Engineer: The target is an HMG box domain-containing protein from Bilateria, possibly just part of it: MGKGDPKKPTGKMSSYAFFVQTCQEEYKKKHPDASVSFSEFSKKCSERWKTMSAKEKGKFEDMAKADKARYEREMKTYIPPKGETKKKFKDPNAPKRPPSAFFLFCSEYHPKIKGEHPGLSMGDVAKKLGETWNNTVAGDKQPYEKKAVELKEKYEKDIAA

The starting minibinder is: SRLERMHAMALQYALYYMELARYIREVGIDVSPDTYYQFNDRANDKFDEAERIFFMMMEEEAQ

In silico complex, binder last:
């Protein structure tokens, strides 16, 4: 079991994110085998939002407040790995974090999976990508790992200046 | 509309990144220790983008 890192708390969820998850669960229950059109899903979210009372919307805000409190509590006991000095604020002008080898692999294979299996849910897409990576021999992973190292070295030079 | 397409696209990527982060944590795969956080951070960024677009859509429809 490769731990390597302390347990970083999961990011906090906004009231919007909780609302979207509720919409997704309702949609999935009504259409368990249907492929998702994100245009139609987006429209369903808009329609649902417009029919919600202020009290119903307040419930999502309460969920977000509770999750913020959970996140802040967990962050008090979290010991970040070396180099996590700018954790307090997100700097939108900072250089982008470099992609990992698996991220590069997913970026290449996601369009292929969508073309071959357009009806898969995002959960099934993630499963197929993860299983494919796990069954890939080390030699075939090397191009992605090499590229990830190159991009990480460039990132480190960019932030050292 | 353009905002509707932008919202649907941002939401698609938010869920894509979220499901990959979930897979990494729950099933476990042979990846670098930072990989979960890279997907999770990108999911959060896409949810923030989707949220901004969503409320722009609501503002335009209220006019």

Analyst: All structures and binding effects here are computed predictions, with no experimental test behind them.

Engineer: The first step is E19I. Binder E19 rests against target M122 and G123. What happens?

Analyst: Predicted affinity decreases. Isoleucine keeps those neighbors and adds target A126, but binder Y16 and L20 lose target L129, which may outweigh the gain.

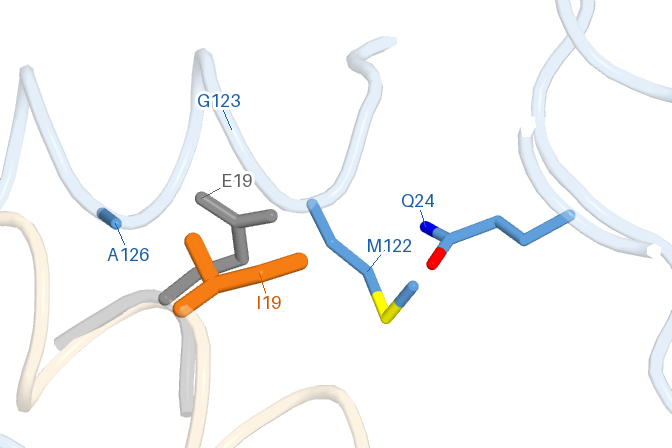
E19I near target M122, G123 and A126, with the old side chain gray, the new one orange and target residues blue. The close-ups each come from a single predicted structure, whose polar contacts are dashed; only those that persist from model to model count as bonds in the text.

Engineer: What about D45R, replacing an aspartate that forms a salt bridge with target K90?

Analyst: It is predicted to be harmless. Arginine finds no lasting partner, so the bridge seems dispensable. The starting design remains the baseline.

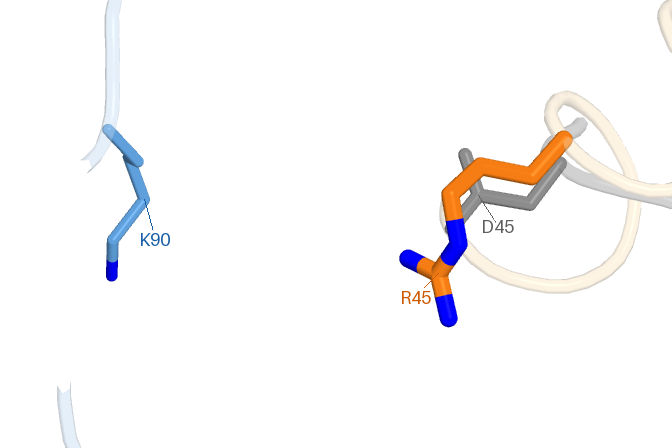
D45R beside target K90.

Engineer: And D45F at that same bridge, with I29Q? Binder I29, in the loop, touches target F102 and N134.

Analyst: This variant is predicted to bind more weakly. Neither new residue holds a contact, and binder D30 loses its backbone hydrogen bond to target W133. A loosened loop is plausible, though neither mutation is isolated.

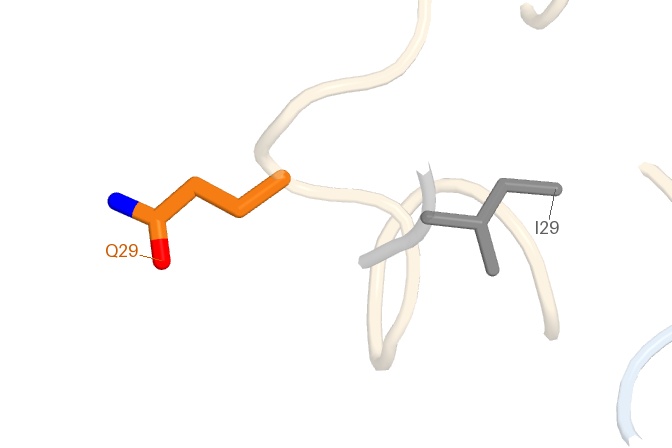
I29Q, with the old binder overlaid on the new pose and no target residue close enough to draw.

Engineer: E61Q removes the charge that pairs with target K50. Does that matter?

Analyst: Predicted affinity holds steady. Glutamine hydrogen-bonds to the same lysine, perhaps an adequate substitute, although some contacts elsewhere disappear.

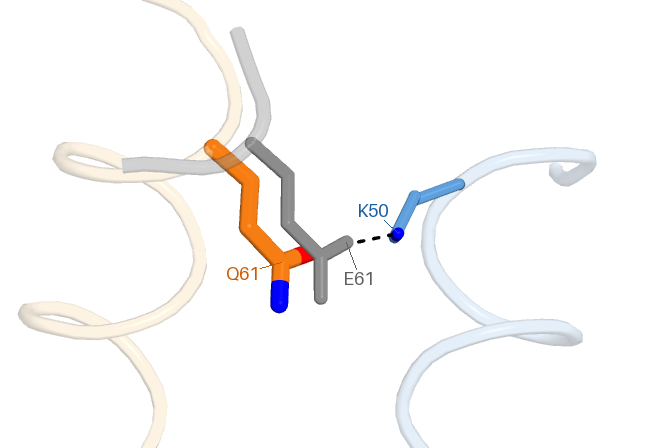
E61Q beside target K50.

Engineer: Next come Y16Q and T35N. Binder Y16 lies against target H110, M122, V125 and L129, and binder T35 against target S100 and F102.

Analyst: The pair is about as likely to bind, by the model. Glutamine retains only target H110, while asparagine touches F102 and hydrogen-bonds to S100. New contacts with target R97 may offset the losses.

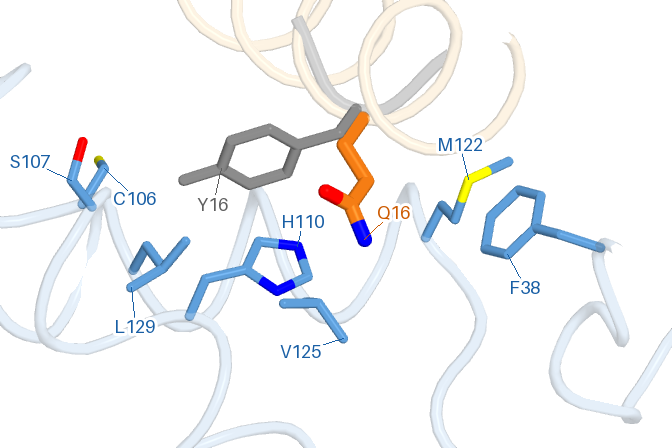
Y16Q among target H110, M122, V125 and L129.

Engineer: What if that tyrosine changes through Y16L, while I29V shortens the side chain touching target F102 and N134?

Analyst: Predicted affinity increases, and both mutations enter the baseline. Leucine keeps target H110 and M122, valine meets target F102 and W133, and binder G28 gains a backbone hydrogen bond to target N134. The loop may sit better, but the credit belongs to the pair.

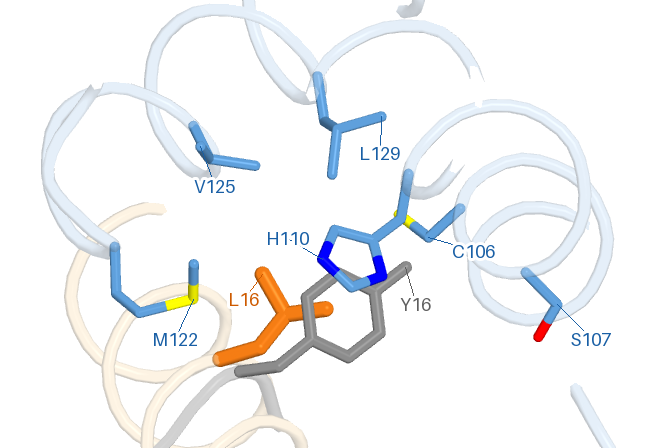
Y16L near target H110, M122, V125 and L129.

Engineer: How do Q12Y and N44H fare? Binder Q12 now touches target F38 and H110 and hydrogen-bonds to K114; binder N44 grazes target G11 and K12.

Analyst: They are predicted to be harmless, with no gain to carry forward. Tyrosine shifts the hydrogen bond to target H110 and reaches M122, while histidine bonds to the target's G11 backbone. These may simply balance the lost bonds.

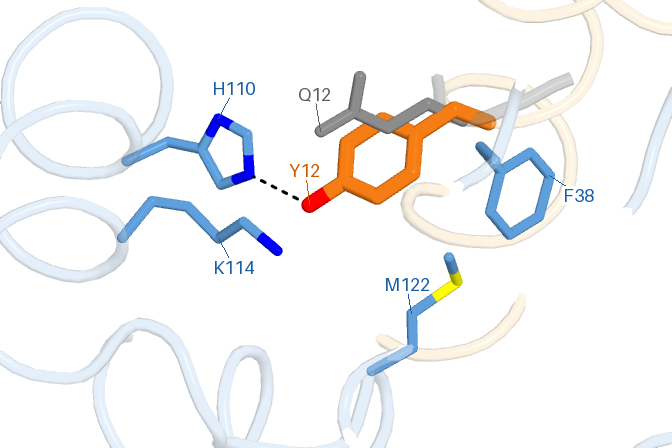
Q12Y among target F38, H110, K114 and M122.

Engineer: Take Y13T with R42V. The tyrosine touches target H110; the arginine meets target F103 and hydrogen-bonds to the R97 backbone.

Analyst: The result is less likely to bind, by the model. Threonine loses touch, and valine keeps target F103 but cannot supply the side-chain hydrogen bond. Either loss could contribute.

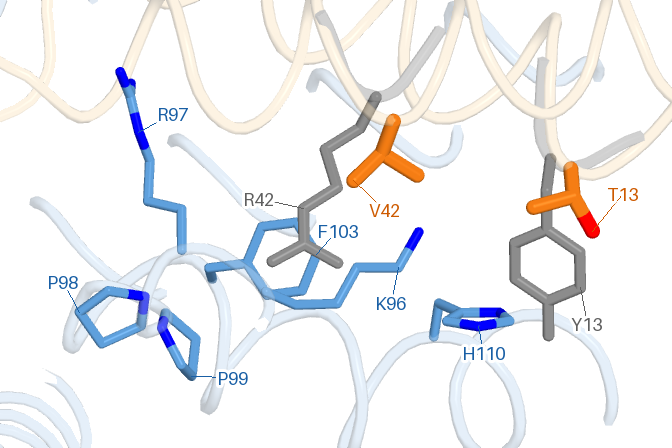
R42V and Y13T with target R97, F103 and H110.

Engineer: What about G28L and D41Y? The glycine's backbone bonds to target N134, and the aspartate forms salt bridges with target K8 and R97.

Analyst: Predicted affinity decreases sharply. The model cannot place this binder reliably, so its contacts are unknown. The loop may need glycine's backbone freedom, or the basic patch may need an acidic partner.

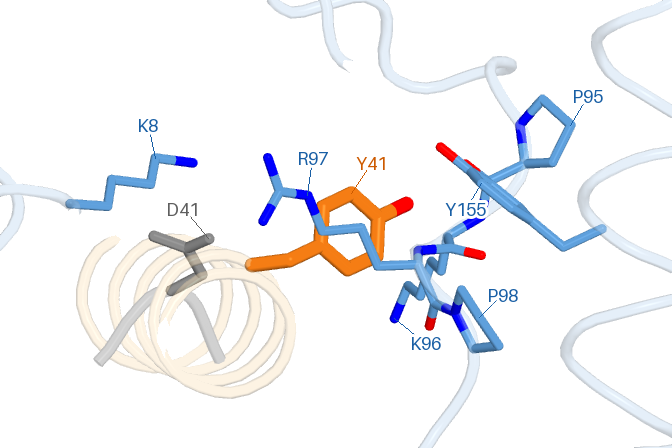
D41Y overlaid on the earlier design's pose, near target K8 and R97.

Engineer: Next are Q12E and L15F. The glutamine hydrogen-bonds to target K114, and the leucine leans on target Q24 and F38.

Analyst: This design is predicted to bind more tightly and becomes the baseline. Glutamate forms a salt bridge with target K114, while phenylalanine adds target Q21 and F41. Charge pairing, broader packing or both could be responsible.

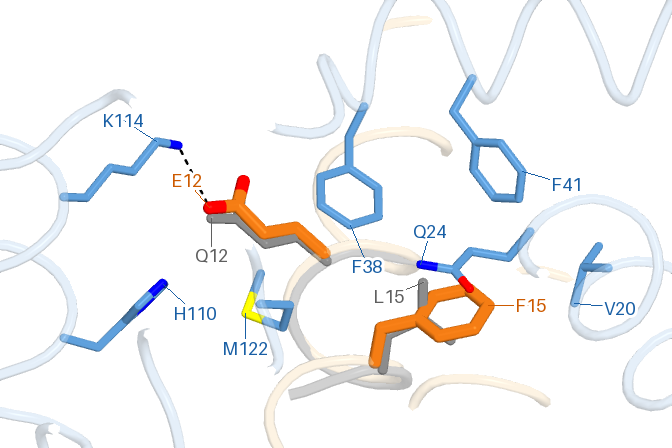
L15F and Q12E with target Q24, F38, F41 and K114.

Engineer: And Y13S with M57L? The tyrosine contacts target H110, while the methionine only brushes target S42 and S46.

Analyst: Predicted affinity is essentially unchanged. Serine has no stable partner and leucine just skims target S46, suggesting that neither position contributes much.

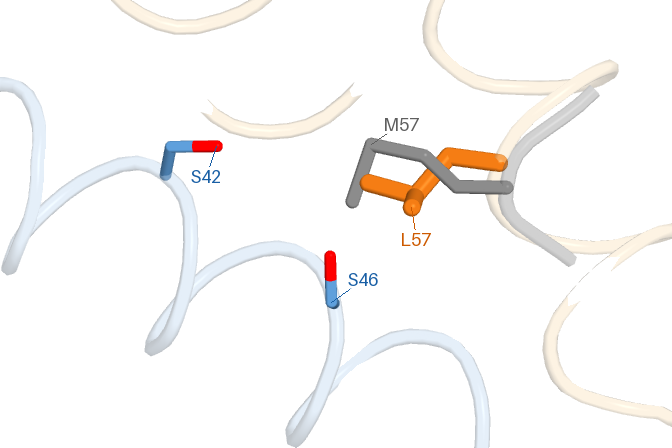
M57L near target S42 and S46.

Engineer: What does T35V do alone? In this baseline, the threonine touches target F102.

Analyst: It is predicted to be helpful and joins the baseline. Valine sits against target S100 instead. Swapping a hydroxyl for a methyl may make burial easier, though the contacts alone do not explain the gain.

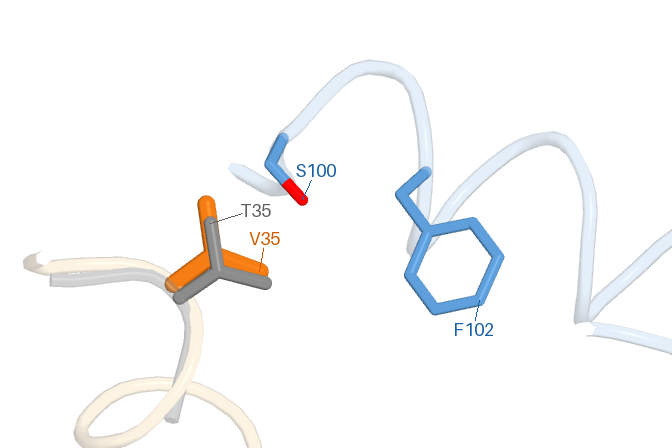
T35V beside target S100 and F102.

Engineer: Now F54A and F55K. Both rings contact target Y16 and W49, and the first also reaches C45 and S46.

Analyst: Binding is about equally likely, by the model. Alanine keeps only target Y16, and lysine has no steady partner. New contacts from the binder's first helix to target S42 and M122 may compensate. The baseline stays.

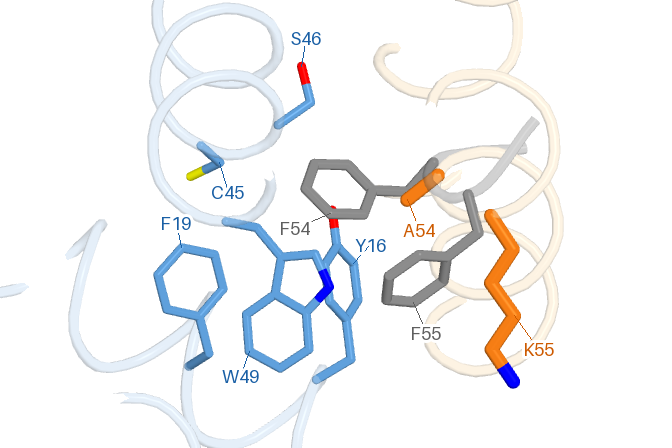
F54A and F55K near target Y16, C45, S46 and W49.

Engineer: How about F15S and F47L? Binder F15 meets target Q21, Q24, F38 and F41; binder F47 covers target A17, V20 and Q21.

Analyst: Together they are predicted to be harmless. Serine retains only target F38, and leucine grazes target Y16. The contacts do not explain this tolerance, which cautions against crediting L15F alone for the earlier gain.

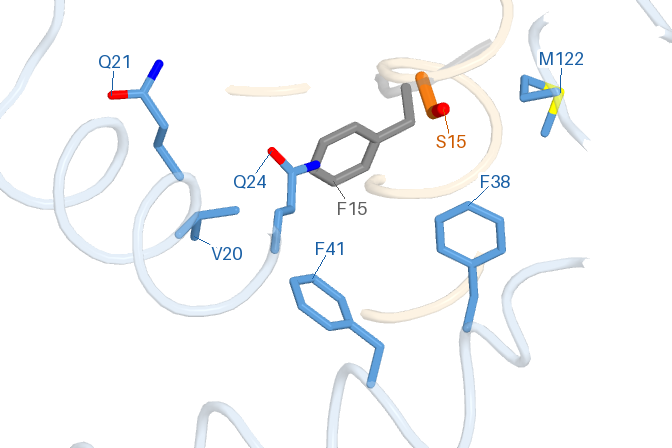
F15S among target Q21, Q24, F38 and F41.

Engineer: The next step combines V35D and Q38Y. Valine touches target S100; glutamine hydrogen-bonds to target P98 and S100 and lies against P99 and F103.

Analyst: The combination is predicted to be harmful. Aspartate bonds to target S100, but tyrosine lies along that stretch without glutamine's hydrogen bonds, and binder R42 loses its bond to target R97. The cost may come from those losses or from burying a charge.

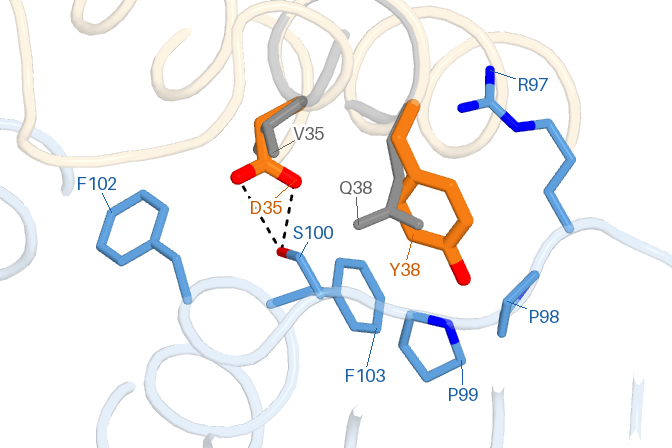
Q38Y and V35D along target R97, P98, P99, S100 and F103.

Engineer: What about P33E, where the proline has no persistent target contact?

Analyst: Predicted affinity stays level. Glutamate finds no partner either, which probably explains the indifference.

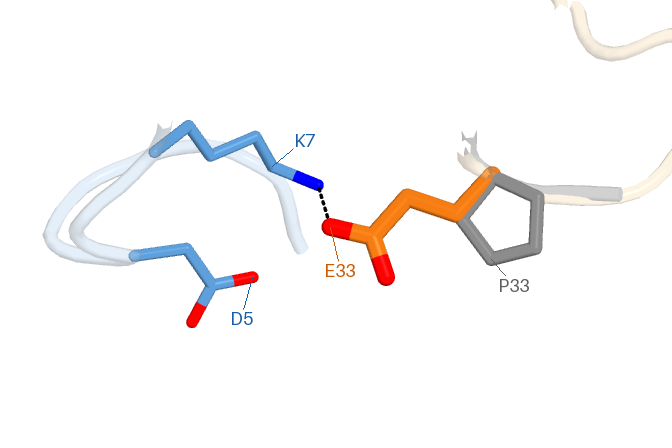
P33E with target D5 and K7.

Engineer: And E19K with F54R? The glutamate touches target M122 and G123, and the ring touches target Y16, C45, S46 and W49.

Analyst: The variant is predicted to bind about as tightly. Lysine keeps the glutamate's neighbors but approaches the like charge of target K28. Arginine stays against target Y16 and W49 and hydrogen-bonds to S46. Their long carbon stems may preserve enough packing.

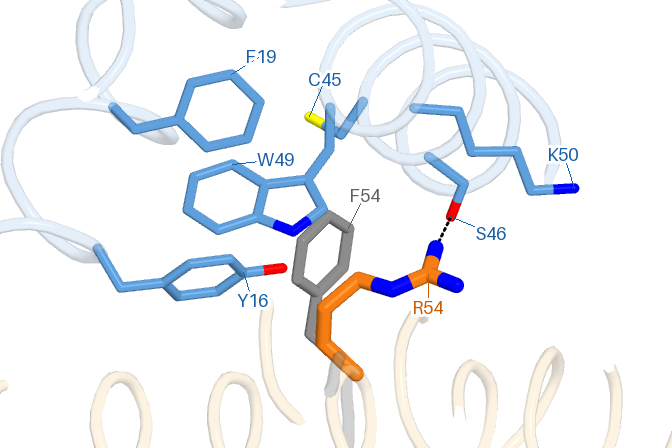
F54R near target Y16, S46 and W49.

Engineer: Consider F15W with L20R. Binder F15 contacts target Q21, Q24, F38 and F41, while binder L20 nestles among target F102, C106, A126 and L129.

Analyst: Predicted affinity decreases. Tryptophan trades target Q21 and F41 for V36 and M122. Arginine hydrogen-bonds to target H110 but retains only C106 of the leucine's neighbors. A charge probably suits that nonpolar pocket poorly, though the larger ring may also contribute.

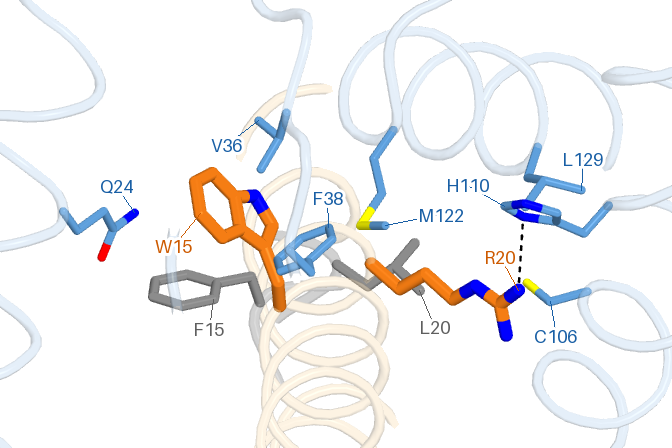
F15W and L20R with target Q24, F38, C106, H110 and L129.

Engineer: Which design comes out best overall?

Analyst: The one carrying Q12E, L15F, Y16L, I29V and T35V, which is predicted to bind far more tightly than the start: SRLERMHAMALEYAFLYMELARYIREVGVDVSPDVYYQFNDRANDKFDEAERIFFMMMEEEAQ

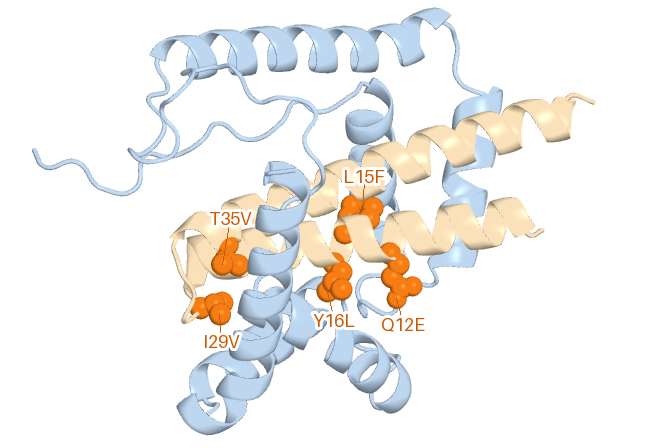
The final complex, with the target pale blue, the binder pale orange and side chains that differ from the start as orange spheres.

Engineer: So what does this target want from a binder?

Analyst: The predictions favor nonpolar side chains around target F102 and its neighbors: leucine at binder position 20 and valines at 29 and 35, along with leucine at 16 against target H110 and M122. They also favor matched polar partners, with binder E12 facing target K114, binder Q38 and R42 bonding to the target backbone from R97 to S100, and binder G28 and D41 left in place. Much of this rests on paired mutations, so individual roles remain inferences.

Binder positions 13, 15, 47, 54 and 55 can lose their rings at little predicted cost. The predictions disfavor isoleucine at 19 and the combinations that put a charge at 20, glutamine at 29 or tyrosine at 38, and above all bulky replacements at 28 and 41 together.